# Side Chains at the Interface of a Minibinder and a Sel1 Repeat Protein

A tyrosine lay among the helices of the target, a Sel1 repeat protein from Rhabditida, with neighbouring phenylalanines from a binder loop gathered against it. The starting design, a 67-residue minibinder, also rested its first helix on a largely nonpolar surface nearby.

Target sequence: MNAEEVEKLQEERREYVKNIGIEYRYGCYEEKRADSCHLLAEYMEALEQNFKAAYTLFKQNCEERKYPKSCYKYGMYLLAGKECTPDLTKMIEPMEVACDANLKQGCRRVFPINLHLASYHY

Starting binder sequence: MSPETRLLLRILSFLQWLARYVAENGGFFADEGKDSPFAEATKGEAERLLRAIDDAIERVRAELAAQ

Computed backbone of the complex, before any changes:
Amino acid sequence: MNAEEVEKLQEERREYVKNIGIEYRYGCYEEKRADSCHLLAEYMEALEQNFKAAYTLFKQNCEERKYPKSCYKYGMYLLAGKECTPDLTKMIEPMEVACDANLKQGCRRVFPINLHLASYHY
Amino acid sequence: MSPETRLLLRILSFLQWLARYVAENGGFFADEGKDSPFAEATKGEAERLLRAIDDAIERVRAELAAQ
């Protein structure tokens, strides 16, 4: 493949990336759809490498809309301490939402739901 | 064993289950399953996480045994 063919393909890729970003922003901000907000956060993470914005949107979409895939991502950010202070206790509620949407068996049985009550040690 | 250590071990045990589940299924959610073209890469990442979790559990248990 010559340099002209590479540049054309890269231009087509840039246009595609731009267009899906516009679509996801519209679905999230204008249509208020939880699935579009999740996809927008994934776009911010993977294609823009804007981890701070992605974290914020995953967190918001989880806390306000309880969207399970966003809650899973938010929980993983809390586990890794990515864009936030790592917090295994705080990840419990998001992971509980994600776990309840896991339709295959097992997740709920192993998840330490009642350990949230450990806050009583105050 | 302190309540804090007990909570940590339960969280690590859950993460161990999670990593095994993702490795076996290619994802956490049903629509992320074995049909995904990225299932093999996802399995590899889950297996690496599992080894790190196993190491963490061993360290906690070694500290308890030294008491």

All structures and effects on binding described here came from computational prediction, not from laboratory measurement. Each mutant carried a single edit to the current lead, meaning the best binder up to that point.

## The binder's three helices

The Phe14Tyr mutant was set against the starting design, and its predicted binding was far inferior. In helix 1, the binder's Phe14 had lain against the target's Met95, Cys107, Val110 and Phe111. Tyrosine adds a hydroxyl that is probably costly to bury in such greasy surroundings, but the mutant could not be placed reliably on the target, so its contacts offered no explanation.

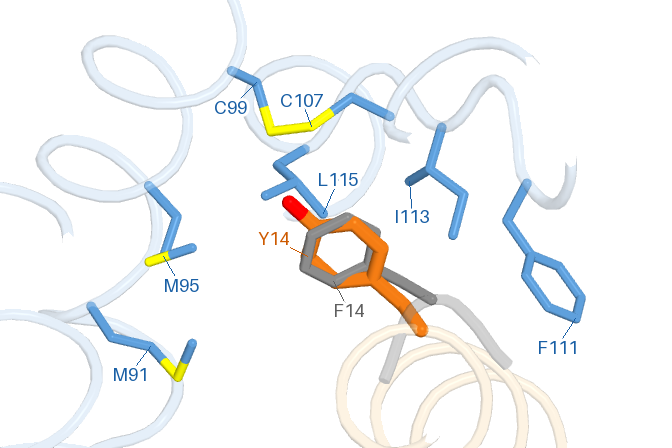
Phe14Tyr, with the old side chain in gray, the new one in orange and target residues, including Met95, Cys107 and Phe111, in blue. In every panel, a dashed line is a polar contact in that particular model; the description keeps to bonds found in a majority of the models.

Once Thr42Arg was introduced in helix 2, the binder was predicted to hold the target far more tightly. The threonine had made no lasting contact, whereas the long, positively charged arginine formed a salt bridge with the target's Glu42. The binder's Pro37 and Ala41 also settled against the target's Ile20 and Ala46, respectively, although helix 1 gave up some packing. The bridge plausibly anchored the middle of the binder, and this mutant became the current lead.

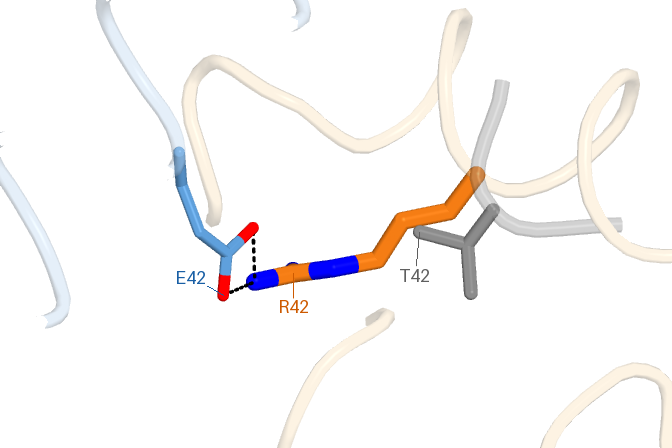
Thr42Arg beside the target's Glu42, with the old binder laid onto the new pose.

Ala52Leu, in helix 3, was worth a look because it impaired predicted binding. Like the alanine, the leucine touched the target's Ala80, but the binder shifted, and its Ile11 and Trp17 left the target's Leu88 and Gly106. New contacts along helix 1 apparently did not compensate. A small side chain may have been what let helix 3 sit close.

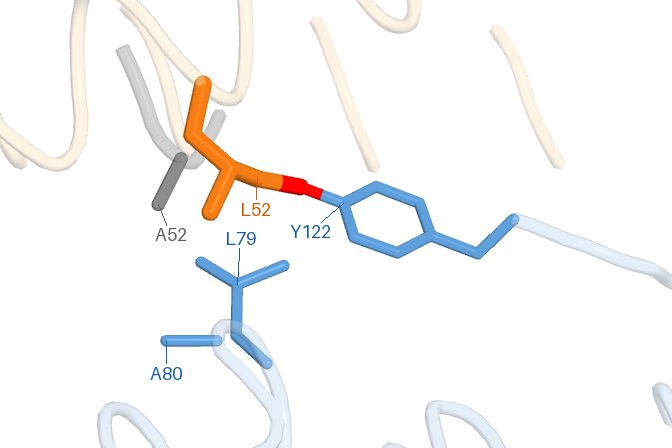
Ala52Leu with the target's Leu79, Ala80 and Tyr122.

For modelled binding, Leu15Phe was very harmful. The helix 1 leucine had only grazed the target's Leu79, Leu88 and Met91, while the phenylalanine pressed against Met76, Leu79, Met91 and Met95. Elsewhere, the binder's Phe14 lost the target's Met91, and its Ala56 lost the target's Leu79. The larger ring seemed to gain its packing at the expense of other binder residues.

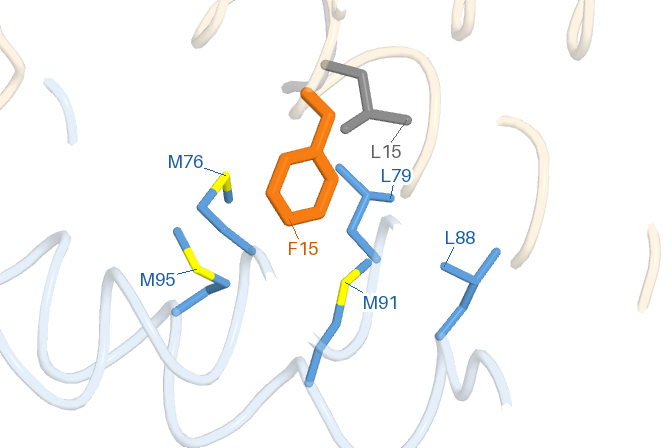
Leu15Phe among the target's Met76, Leu79, Leu88, Met91 and Met95.

The Arg59Glu mutant was compared with the current lead, and its computed binding was much poorer. From helix 3, the arginine had donated a hydrogen bond to the backbone of the target's Leu79. Glutamate, shorter and unable to donate that bond, found no regular partner, and the binder moved. The arginine had probably helped to fix this end of the helix.

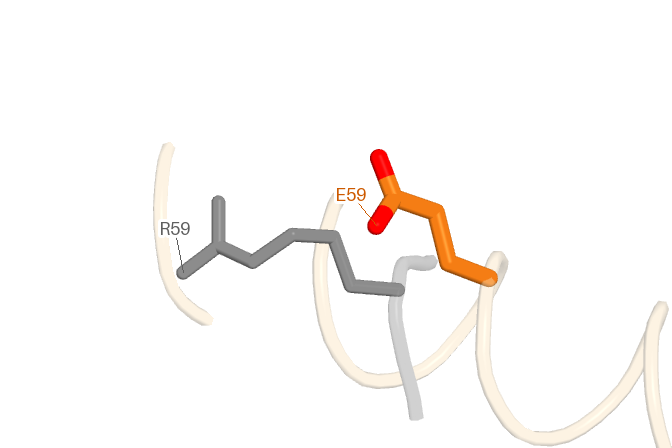
Arg59Glu, with the old binder superimposed on the new pose.

When Phe14Tyr was made again, now alongside Arg42, the binder was predicted to bind far more loosely. The phenylalanine had contacted the target's Met91, Met95, Phe111 and Pro112. The tyrosine lay against Val110 and Phe111 and no longer engaged the methionines. The same outcome in both backgrounds suggested that this pocket could not repay a hydroxyl for the loss of its water.

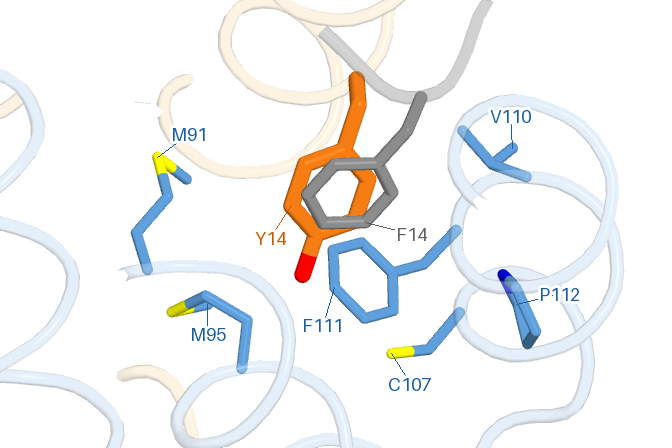
Phe14Tyr with the target's Met91, Met95, Val110, Phe111 and Pro112.

## Helix 3 opposite the target's Lys73 and Ala80

Glu45Tyr merited attention because it severely impaired predicted binding. The helix 3 glutamate had formed a salt bridge with the target's Lys73, whereas the neutral tyrosine held no steady contact. The binder changed position, and its Phe38 came away from the target's Tyr43. Aromatic bulk appeared to be no substitute for a negative charge here.

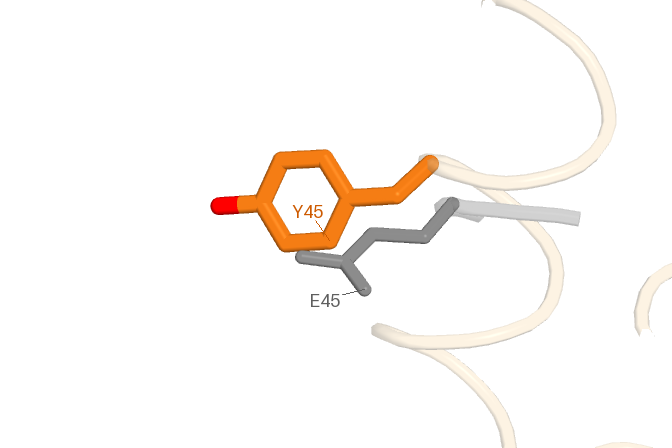
Glu45Tyr, with the old binder laid onto the new pose.

For computed binding, Glu45Arg was also highly damaging. The arginine found no partner, and the bridge to the target's Lys73 disappeared, as did the one between the binder's Arg42 and the target's Glu42. Repulsion from the lysine may have contributed, but loss of the ion pair was the simpler explanation for both replacements.

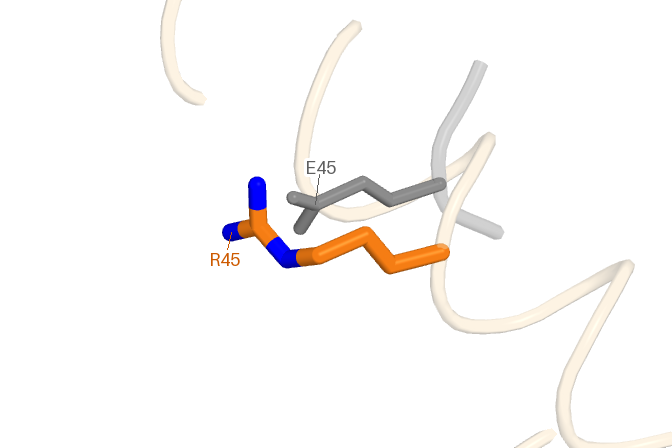
Glu45Arg, with the old binder overlaid on the new pose.

The Ala52Tyr mutant was set against the current lead, and its predicted binding was inferior. Despite its size, the tyrosine packed only against the target's Ala80, as alanine had. Some contacts appeared elsewhere, but the binder's Phe14 parted from the target's Met91. As with leucine, extra bulk seemed to disturb the fit without finding new surface of its own.

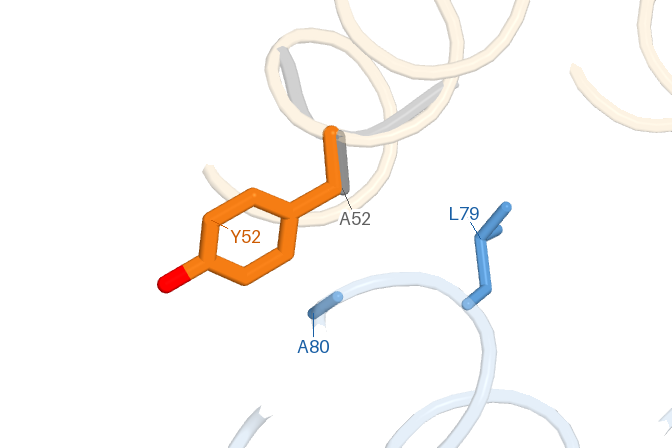
Ala52Tyr beside the target's Leu79 and Ala80.

## The connecting loop and the helices around it

Once Gly33Asp was introduced in the loop after helix 1, the binder was predicted to bind more tightly. Neither residue made a persistent contact with the target, so direct contacts did not explain the gain. Aspartate may have restricted a flexible loop, since the binder's nearby Phe28 and Phe29 gained packing on the target's Met95 and Asn102. This mutant, retaining Arg42, became the current lead.

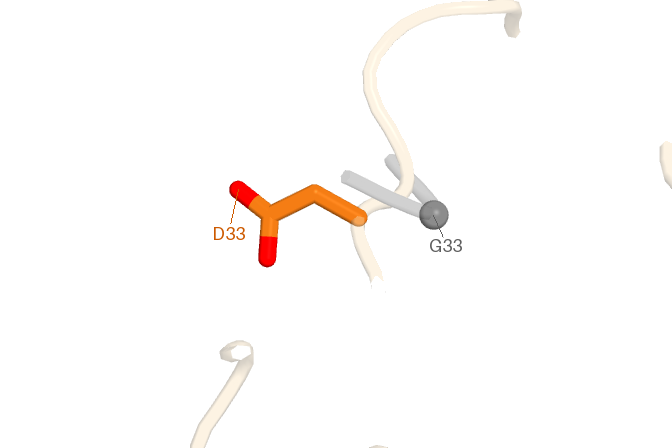
Gly33Asp in the binder's loop, with no target residue near enough to be drawn.

Ile11Phe was worth examining because it greatly weakened modelled binding. Old and new side chains alike reached from helix 1 to the target's Leu88 and Ile92. However, the binder's Phe14, Ile53 and Ala56 lost their respective contacts with the target's Met91, Leu79 and Leu88. The ring may have acted as a wedge, holding neighbouring surfaces apart.

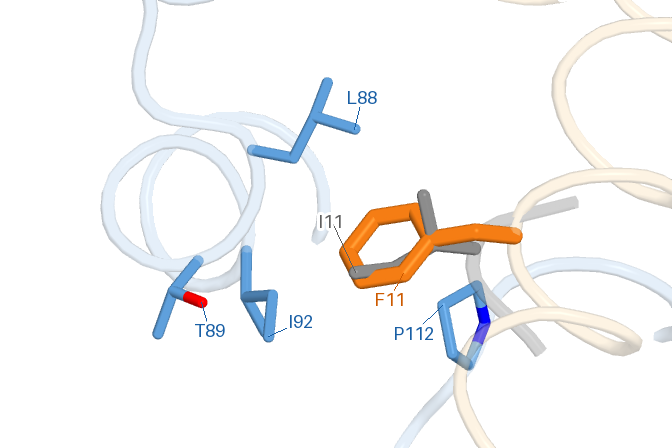
Ile11Phe with the target's Leu88, Thr89, Ile92 and Pro112.

For predicted binding, Arg42Asn was very harmful. In place of the salt bridge from helix 2, the short, neutral asparagine merely brushed the target's Glu42 and Lys73. The binder slid into a different pose, and its Ile11 lost the target's Leu88. Polarity alone, whether from asparagine or the original threonine, apparently could not replace arginine's charge and reach.

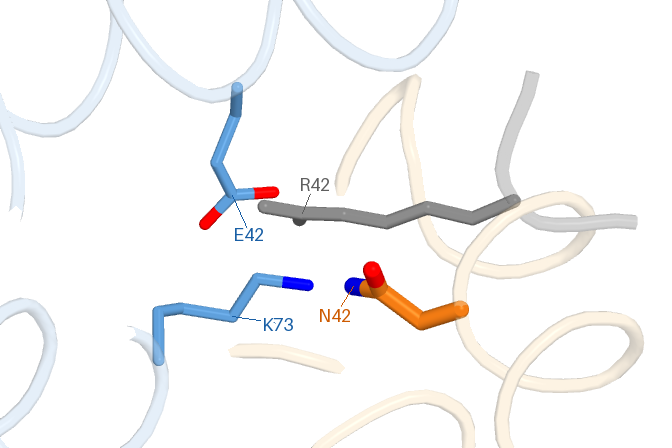
Arg42Asn near the target's Glu42 and Lys73, with the old binder laid onto the new pose.

The Asp31Asn mutant was compared with the current lead, and its computed binding was about the same. The loop aspartate had formed a salt bridge with the target's Lys69, while its neutral counterpart kept no regular contact. This ion pair seemed to contribute little, as often happens when water competes for both charges. The edit was not carried forward.

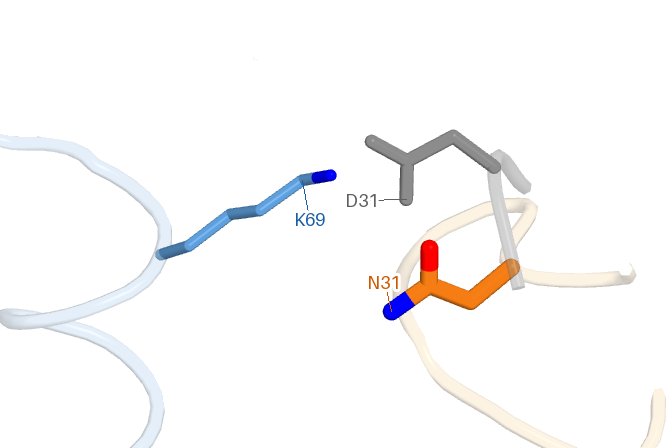
Asp31Asn beside the target's Lys69.

## The contact faces of helices 2 and 3

With Ala52Asp in place, the binder was expected to hold the target far more loosely. Alanine's contact with the target's Ala80 vanished, and the aspartate made none in return. The penalty exceeded those for leucine and tyrosine, although they had been tried in an earlier lead. A carboxylate facing a methyl group probably added the cost of shedding water to the cost of size.

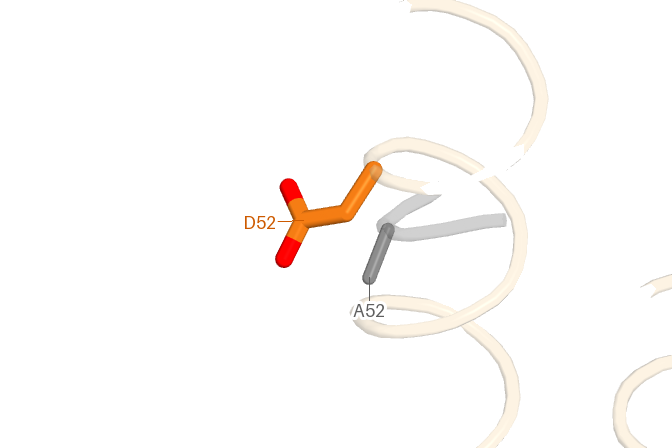
Ala52Asp, with the old binder superimposed on the new pose.

Val60Leu deserved a look because it sharply reduced predicted binding. Late in helix 3, the valine had scarcely reached the target's Leu88, and the longer leucine packed against it. Yet the binder's Ile53 lost the target's Leu79, and its loop phenylalanines lost the packing gained with Asp33. The added length may have nudged the whole binder, though these modest changes did not fully explain so large an effect.

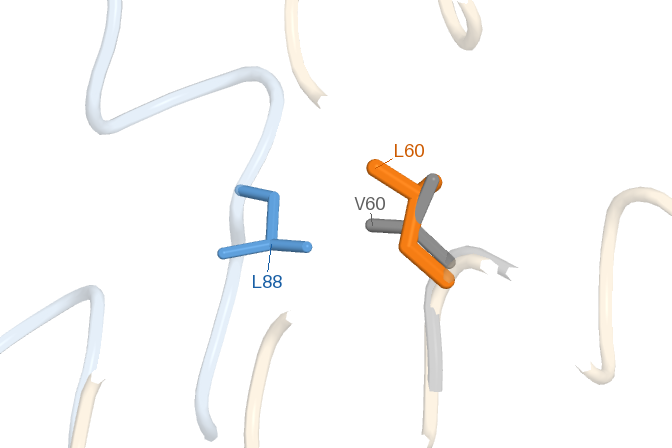
Val60Leu beside the target's Leu88.

For modelled binding, Arg42Met was strongly detrimental. Methionine offered much of arginine's length without its charge, and no stable contact replaced the bridge to the target's Glu42. The binder's Pro37 also left the target's Ile20. Taken with threonine and asparagine, this pointed to the positive charge as the feature that mattered.

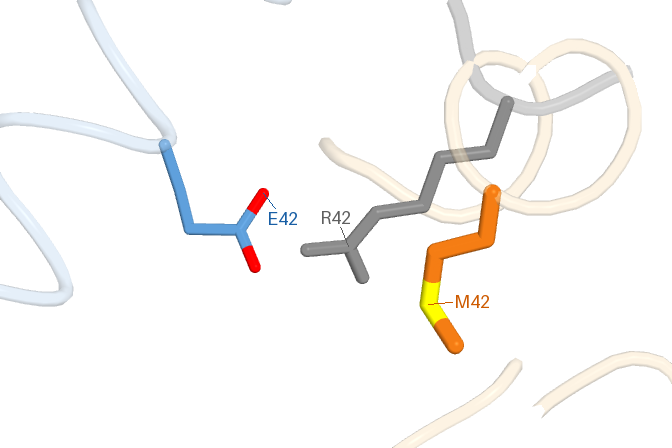
Arg42Met beside the target's Glu42.

## Helix 1 and its flanking loops

The Trp17Arg mutant was set against the current lead, and its predicted binding was far inferior. The helix 1 tryptophan had covered the target's Gly106 and Cys107. The arginine only skimmed the target's Val110, and the binder shifted. Glycine leaves the backbone of a helix exposed, and a broad, flat indole probably suited that surface better than a flexible, charged chain.

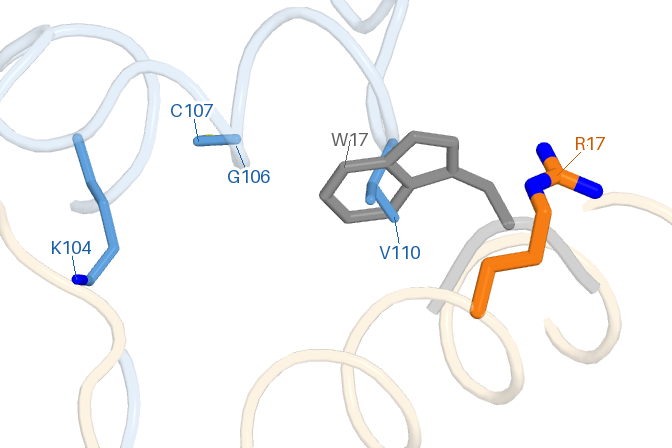
Trp17Arg with the target's Lys104, Gly106, Cys107 and Val110.

Once Met1Gln was made, the binder was predicted to bind much as before. Neither side chain at the amino terminus engaged the target steadily, which was consistent with a position outside the interface. The binder's Phe29 lost touch with the target's Asn102 at no evident cost, and the current lead stayed unchanged.

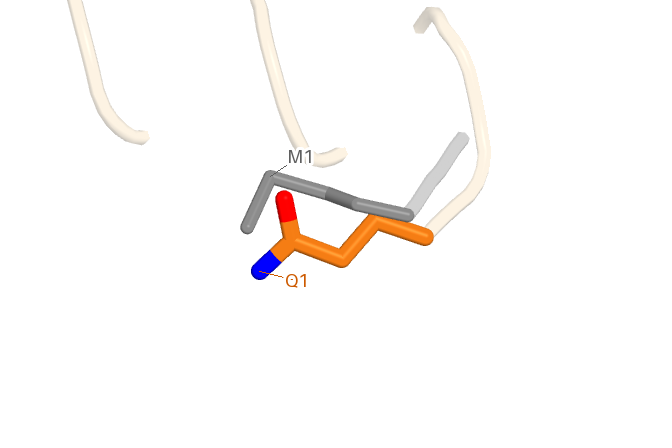
Met1Gln, with no target residue near enough to be drawn.

Phe29Met was of interest because it impaired computed binding. The loop phenylalanine had rested against the target's Pro68, Lys69, Tyr72, Ala98 and Asn102. Methionine kept most of these, exchanging Pro68 for Leu103. Next door, however, the binder's Phe28 lost its packing on the target's Met95 and Ala98 and its backbone hydrogen bond to Asn102. The rigid ring had likely helped to position its neighbour.

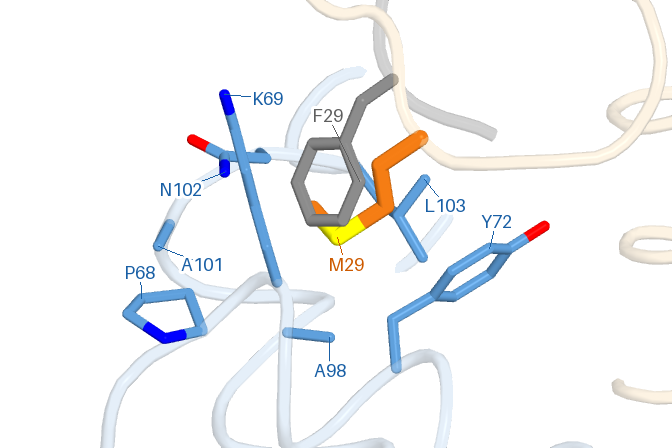
Phe29Met among the target's Pro68, Lys69, Tyr72, Ala98, Asn102 and Leu103.

## The interface as a whole

The best design overall carried Thr42Arg and Gly33Asp. It was predicted to bind far better than the starting design, and its interface was modelled with confidence.

Final binder sequence: MSPETRLLLRILSFLQWLARYVAENGGFFADEDKDSPFAEARKGEAERLLRAIDDAIERVRAELAAQ

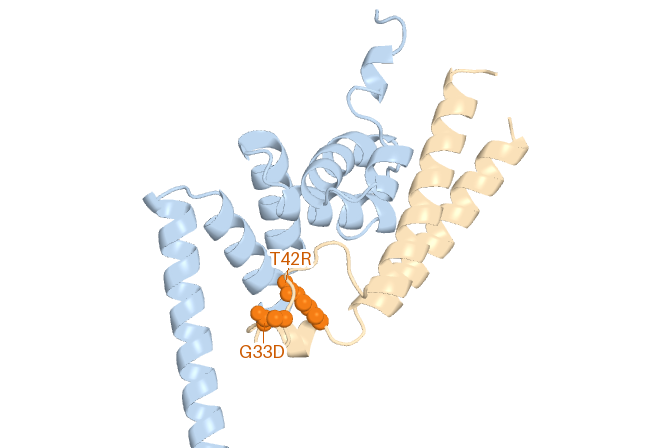
The whole final complex, with the target in pale blue, the binder in pale orange and the side chains from Thr42Arg and Gly33Asp as orange spheres.

The predictions favored a binder with aromatic side chains in specific places: phenylalanine at position 14 against the target's Met91 and Met95, tryptophan at 17 over its Gly106 and Cys107, and phenylalanine at 29 against its Tyr72. The binder's Phe28 and Phe38 also packed broadly, although neither was edited.

Around this packing, they favored arginine at binder position 42 for the target's Glu42, glutamate at 45 for its Lys73, and arginine at 59 for the backbone of its Leu79. In the binder's loop, aspartate was preferred to glycine at 33 despite making no steady contact, while the charge at 31 appeared dispensable.

The changes to avoid, by these predictions, were a hydroxyl on the ring at binder position 14, loss of the rings at 17 or 29, and removal or reversal of the charges at 42, 45 and 59. Added bulk was also disfavored where the binder already fitted: Ile11, Leu15, Ala52 and Val60 each outperformed every larger replacement tried, even those that touched more of the target.